A nanobody against a universal stress protein

The surface this nanobody covers on its target, a universal stress protein, is a patchwork of loops and short stretches of helix, with many acidic side chains among a few hydrophobic ones.

The target sequence is MYTILAPLDNDVDRATNQREFISELPSDPADVRIVLTHILEAAEREAPESMQRPDRVQTVKDVKADLEAEGYDVDVVEASTPPAEGILDLTNEVDSDLVVMGGRKRSPAGKALFGSVTQSVILDSEVPVVVAGDESRE

The starting nanobody is QVQLAESGGGLVQPGGSLRLSCSASGGDFTDYTMGWYRQAPGKQRELVASIVASRVGYTNYADSVKGRFTISRDNVEKRVYLEMNNLKPEDTAVYYCNANDTDDNYWGQGTQVTVSS

The two are predicted to dock like this:
């Protein structure tokens, strides 16, 4: 069983990129386990814990439903804070083989291609990390 | 980075309406979840409404404002709005515009809304 961890934020476009990457893998969905979690935004980390649960997050719900419709076994698991450490801990806890992060095709002026959470995960992960790009670009 | 400026606050009678506006400059507006938060004296800042980044924006509302308040965003003009109807004294607070993602967290200076007879 190959396990993929896909942390999702609230950006619909990034979440779609992550789902499309998974959907396009040349594997049988029955051989793959998907674990979704939510990357808490800065303001969300200040909210009450009841509002921080990943199963309440619309991008998480939508990606879960889409992947289950494709035949994947999908779990939603809460990661601890701060987000980068939480993702790395969760990678070990679920015995993940791959982490799929969302990304952008173009960088903003003066910024990296991806944010600091993704950078930290790339630097410290003991398993491969994919940054899924925007597939719809020409 | 992103700079936020709120407008539209003021004094209104109970049952009245206000429309708050927030303009954003700098950064890529469509990358951020936009939100309105409020803080009454002696209370913690609380979420009022949010609308997620870019394309089709899902919205979230505090239970206390559902059915009375509406958040919207205009990605072309880089603005976010809060339509507030049937205002109550407990809605009295400083209202803050917020733009955030996992890394960045930007706040406006706030606009006062006072609901009093």

Nanobody residues are numbered sequentially along the chain. At the start, CDR2 lies against the target's Asn10 to Asp13 and Gln58, while CDR3 runs along the target's Ile39 to Arg45 and reaches its Ser116. All structures and binding changes here are computed, and none is measured. Each design is built on the best one so far, the incumbent, and compared with it.

Is D104S, in CDR3, a neutral replacement as far as predicted binding goes? Yes, it is about neutral. The binder's Asp104 only grazes the target's Ala42, and serine does the same. The binder's Val56 gains a contact with the target's Val12, to no clear effect, and the starting design stays.

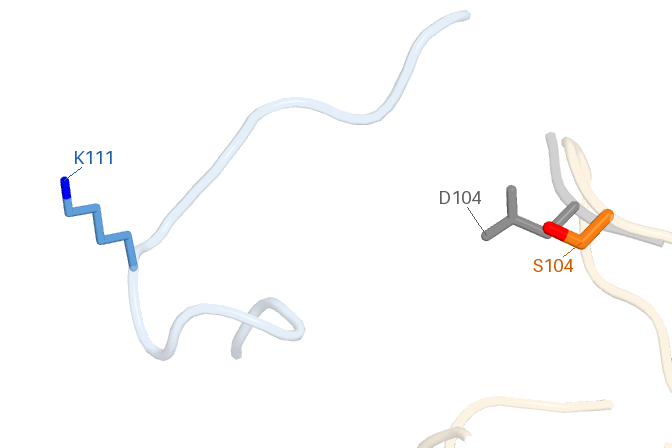
D104S is shown near the target's Lys111, with the old side chain gray, the new one orange and target residues blue. Only one of the repeated predictions is pictured each time, with dashes for its possible hydrogen bonds; the text counts only contacts that most of the models share.

Would swapping the incumbent for the D101H design improve predicted binding? No, it is a large setback. The binder's Asp101, in CDR3, forms a backbone-to-backbone hydrogen bond with the target's Ala42. With histidine, the model finds no reliable binding arrangement. The bulkier ring may not fit where the two backbones meet, and Asp101 is kept.

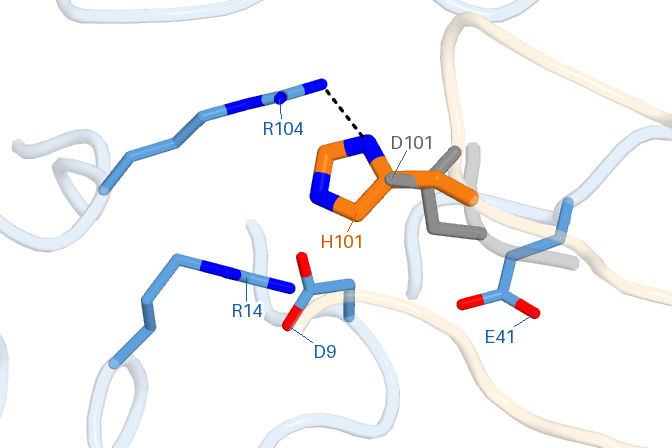
D101H is shown with the target's Asp9, Arg14, Glu41 and Arg104.

Do N100D and T102R, together in CDR3, improve predicted affinity? No, it drops sharply. The binder's Asn100 rests on the target's Glu41 and Ala43 and hydrogen-bonds to the backbone of Ala42 and Ala43. The binder's Thr102 rests on the target's Ile39 and Glu41, and its backbone bonds to the target's Arg45. After the replacements, the nanobody cannot be placed with confidence. An acid beside Glu41 or a long cation near Arg45 could be responsible, but the two cannot be separated, and neither is kept.

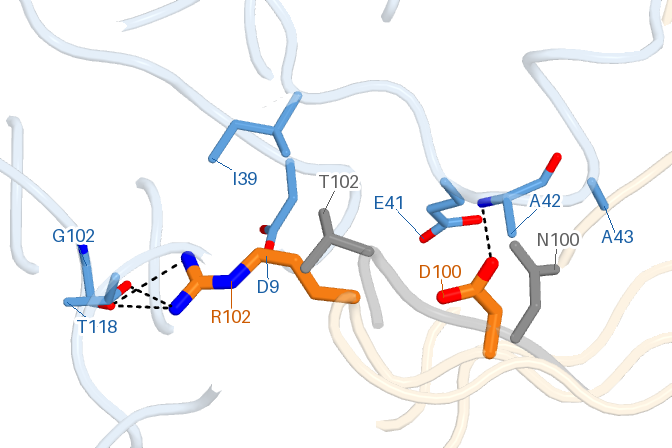
N100D and T102R are shown with target residues including Ile39, Glu41, Ala42 and Ala43.

Do S54G in CDR2 and T102E in CDR3 damage predicted binding? They don't; it improves. The binder's Glu102 keeps the backbone bond to the target's Arg45 and leaves Ile39 and Glu41 to lie against Gly115 and Val117, bonding to the backbone of Ser116 and Val117. A carboxylate is well suited to accepting bonds from backbone NH groups. The binder's Ser54 had brushed the target's Asp11 and Asp13, and glycine brushes only Asp11. Although the binder's framework Arg45 loses its salt bridge to the target's Glu46, this pair becomes the incumbent.

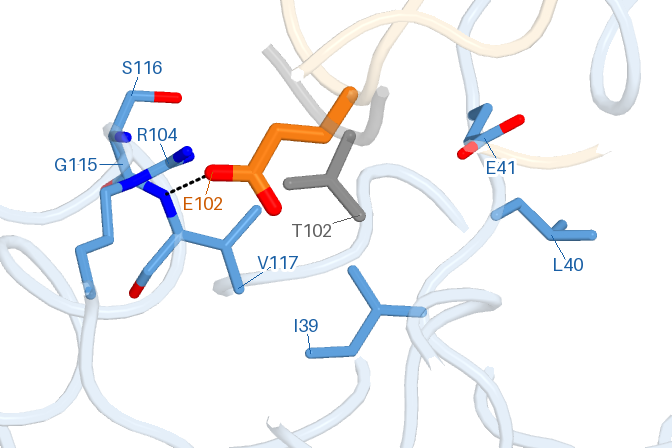
T102E is shown with target residues including Ile39, Glu41, Gly115, Ser116 and Val117.

Is Y58N, in CDR2, neutral for predicted binding? No, it is detrimental. The binder's Tyr58 lies against the target's Val12 and Gln58 and hydrogen-bonds to its Asp62. Asparagine retains only the Gln58 contact, apparently too short to replace either the ring or its hydroxyl. Tyrosine stays.

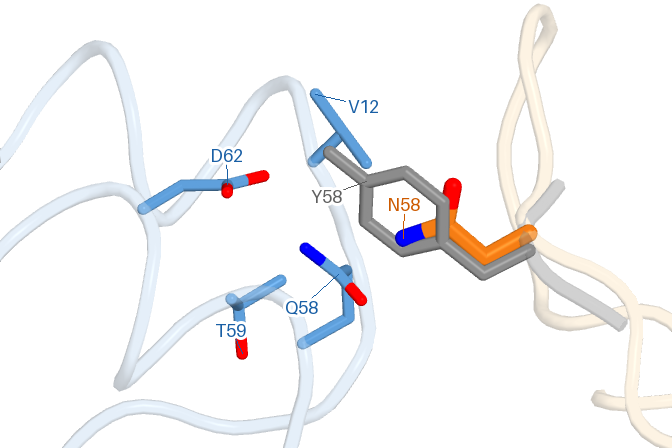
Y58N is shown with the target's Val12, Gln58, Thr59 and Asp62.

Would G54S, which restores the original CDR2 serine, improve on the incumbent? No, it is a predicted setback. The binder's Gly54 lightly touches the target's Asp11, while serine skims Asp11, Val12 and Asp13, and the binder's Asn105 gains a contact with the target's Ala43. These contacts do not explain the loss, though glycine may let the loop turn more easily. Gly54 is retained, and this comparison shows that it contributes in its own right.

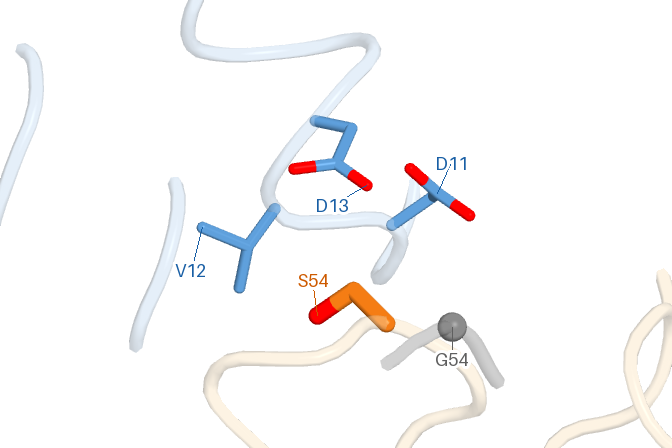
G54S is shown with the target's Asp11, Val12 and Asp13.

Does T33E, in CDR1, raise predicted affinity? No, it falls steeply. The binder's Thr33 hydrogen-bonds to the target's Glu41, and with glutamate no dependable complex emerges. Putting a negative charge where a hydroxyl met a carboxylate probably trades a bond for repulsion. Thr33 remains.

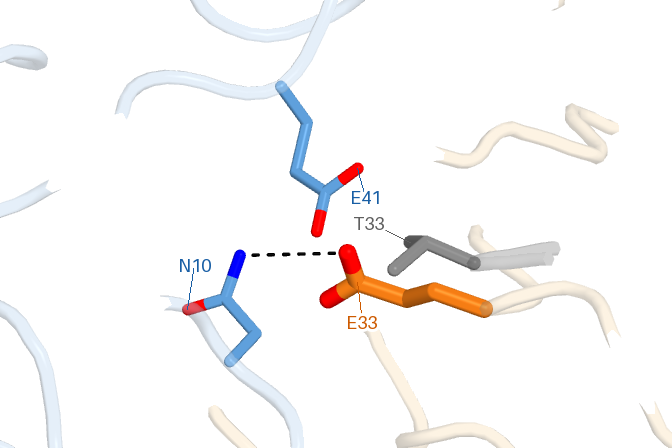
T33E is shown with the target's Asn10 and Glu41.

Does V56R, in CDR2, harm predicted binding? It does; binding suffers. Valine and arginine alike make only glancing contact with the target's Val12, so the contacts leave the cause open. Arginine may be a poor neighbor for that hydrophobic side chain, and it gains no salt bridge in return. Valine stays.

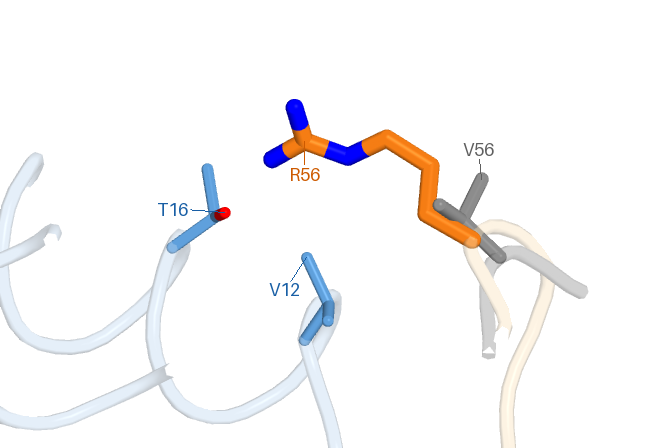
V56R is shown with the target's Val12 and Thr16.

Is N100S, in CDR3, a neutral replacement in the model? No, it is beneficial. Like asparagine, serine bonds to the backbone of the target's Ala42 and Ala43 and rests on Ala43. The binder's Asn105 gains contact with that same alanine, while its Asp103 loses a bond to the backbone of the target's Ser116. The contacts give no clear reason for the gain, but a smaller side chain making the same bonds may fit more comfortably. Ser100 joins the incumbent.

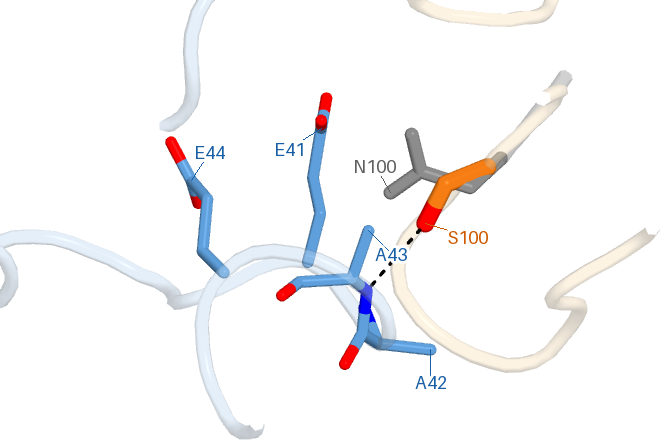
N100S is shown with the target's Glu41, Ala42, Ala43 and Glu44.

Would the design with V52S and A53S, both in CDR2, be a better predicted binder? Yes, it is an improvement. The binder's Val52 simply rested on the target's Asn10, and serine keeps that contact while bonding to the Asn10 backbone. The binder's Ala53 hardly met the target's Asp11, whereas serine hydrogen-bonds to it.

The backbones of the binder's Gly54 and Arg55 also gain bonds to the target's Asp11 and Asp13, respectively, and the binder's Asp103 recovers its bond to the target's Ser116 backbone. The binder's Val56 eases off the target's Val12. Small hydroxyls seem to let CDR2 settle against this polar stretch. Both serines are carried forward, with their separate shares unknown.

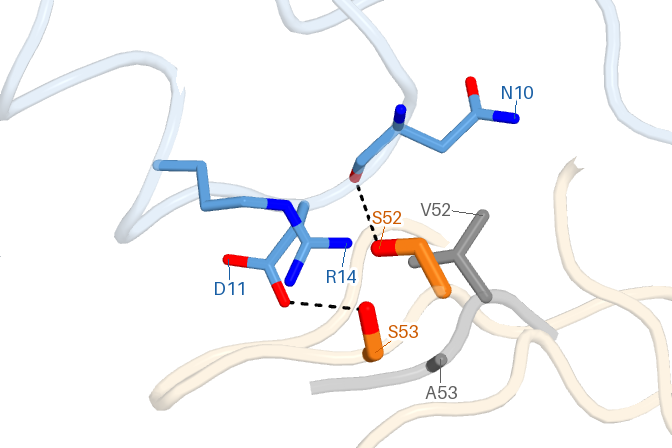
V52S and A53S are shown with the target's Asn10, Asp11 and Arg14.

Does T33M, in CDR1, improve predicted affinity? No, it drops. Methionine lies against the target's Asn10, Glu41 and Glu44 but gives up threonine's hydrogen bond to Glu41. Broader contact with these polar residues seems a poor substitute for that bond, so Thr33 is kept.

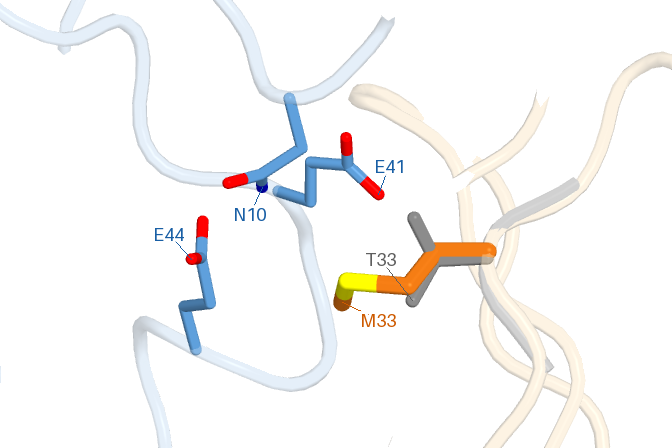
T33M is shown with the target's Asn10, Glu41 and Glu44.

Does D101N, in CDR3, damage predicted binding? It doesn't; binding is stable. In this incumbent, the binder's Asp101 also forms a salt bridge with the target's Arg104. Asparagine loses it, and the binder's Glu102 loses its bond to the target's Val117 backbone, but the backbone pairing with the target's Ala42 survives. A small polar shape appears to matter more here than charge. With no clear gain, aspartate stays.

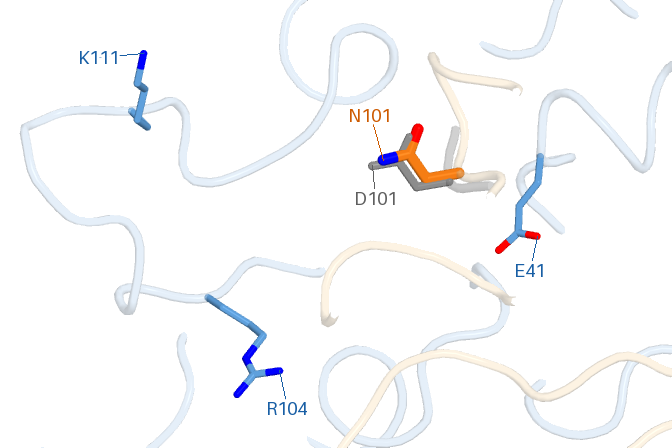
D101N is shown with the target's Glu41, Arg104 and Lys111.

Are D104Q and N105S, together in CDR3, neutral for predicted binding? No, they are detrimental. The binder's Asp104 now has a salt bridge with the target's Lys111, whereas glutamine merely grazes the target's Ala42. The binder's Asn105 lies on the target's Ala42 and Ala43 and bonds to Glu46, and serine keeps only the Ala42 contact.

The binder's Asp31 picks up Lys111, but its Asp103 loses its packing and its bond to the backbone at the target's Ser116. These losses plausibly add up, though neither replacement can be singled out. The incumbent stands.

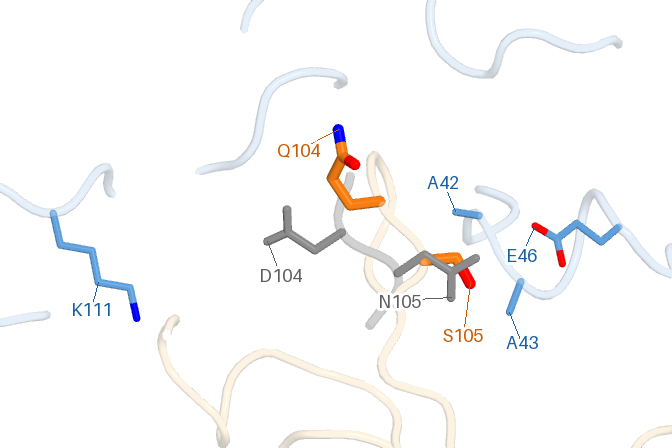
D104Q and N105S are shown with the target's Ala42, Ala43, Glu46 and Lys111.

Would exchanging the incumbent for the R55S design improve predicted binding? Yes, it is a step forward. The binder's Arg55, in CDR2, began with a salt bridge to the target's Asp13, but by now it bonds there only through its backbone. Serine keeps that bond and adds one from its hydroxyl. A short donor seems to suit the spacing better than a long, flexible one, and Ser55 is adopted.

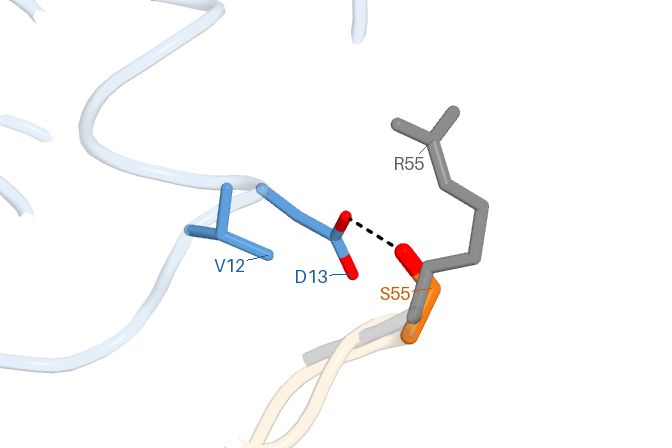
R55S is shown with the target's Val12 and Asp13.

Does V56I, in CDR2, improve predicted affinity? No, it holds steady. Isoleucine packs against the target's Val12, which the binder's valine only brushes. The closer hydrophobic contact is tolerated but seems to add little, and Val56 remains.

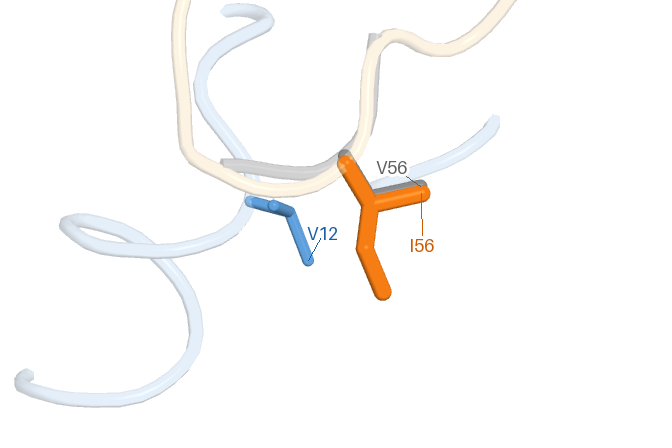
V56I is shown with the target's Val12.

Does D101L, in CDR3, hurt predicted binding? It does; binding suffers badly. Leucine loses aspartate's backbone pairing with the target's Ala42 and only skims its Asp9 and Arg14. The loop appears to slip, as the binder's Glu102 takes over the Ala42 pairing and loses its bond to the target's Arg45.

The binder's Ser100 and Asp103 also lose their bonds to the backbone of the target's Ala42 and Ser116, respectively. New contacts between the binder's Tyr37 and the target's Ala43 do not compensate. Taken with histidine and asparagine, this suggests that the position needs a compact polar residue. Asp101 stays.

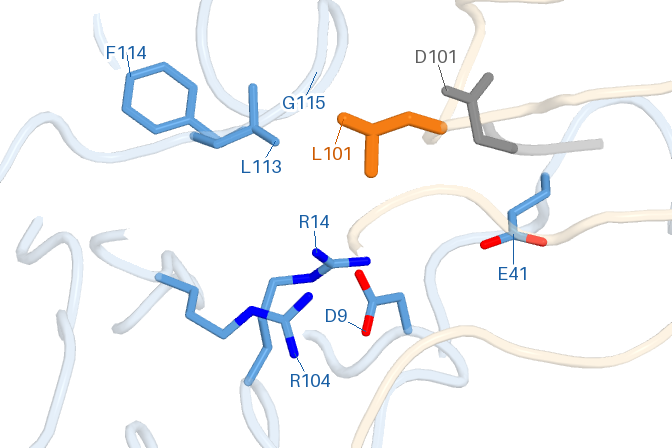
D101L is shown with target residues including Asp9, Arg14, Glu41 and Arg104.

The best design overall carries V52S, A53S, S54G, R55S, N100S and T102E. It is predicted to bind far better than the start, with a confidently modelled interface.

Its sequence is QVQLAESGGGLVQPGGSLRLSCSASGGDFTDYTMGWYRQAPGKQRELVASISSGSVGYTNYADSVKGRFTISRDNVEKRVYLEMNNLKPEDTAVYYCNASDEDDNYWGQGTQVTVSS

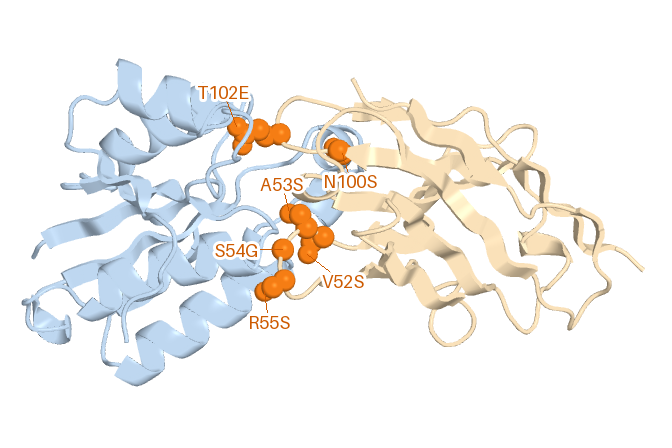
The whole final complex is shown with the target pale blue, the binder pale orange and the side chains that differ from the start as orange spheres.

Against this target, the predictions favor small polar residues that make close hydrogen bonds. In the binder's CDR2, that means serines at 52, 53 and 55 and glycine at 54, facing the target's Asn10, Asp11 and Asp13. The binder's Tyr58 supplies a ring and hydroxyl spanning the target's Val12 to Asp62, and its Thr33 offers a hydroxyl to the target's Glu41.

In CDR3, they favor Ser100 and either aspartate or asparagine at 101, along the backbone of the target's Ala42 and Ala43. The binder's Glu102 and Asp103 present carboxylates to the target's Ser116 region, and its Asn105 reaches the target's Glu46.

In the binder, the predictions argue against glutamate or methionine at 33, serine at 54, arginine at 56, asparagine at 58, and histidine or leucine at 101. They also disfavor the pairs N100D with T102R and D104Q with N105S.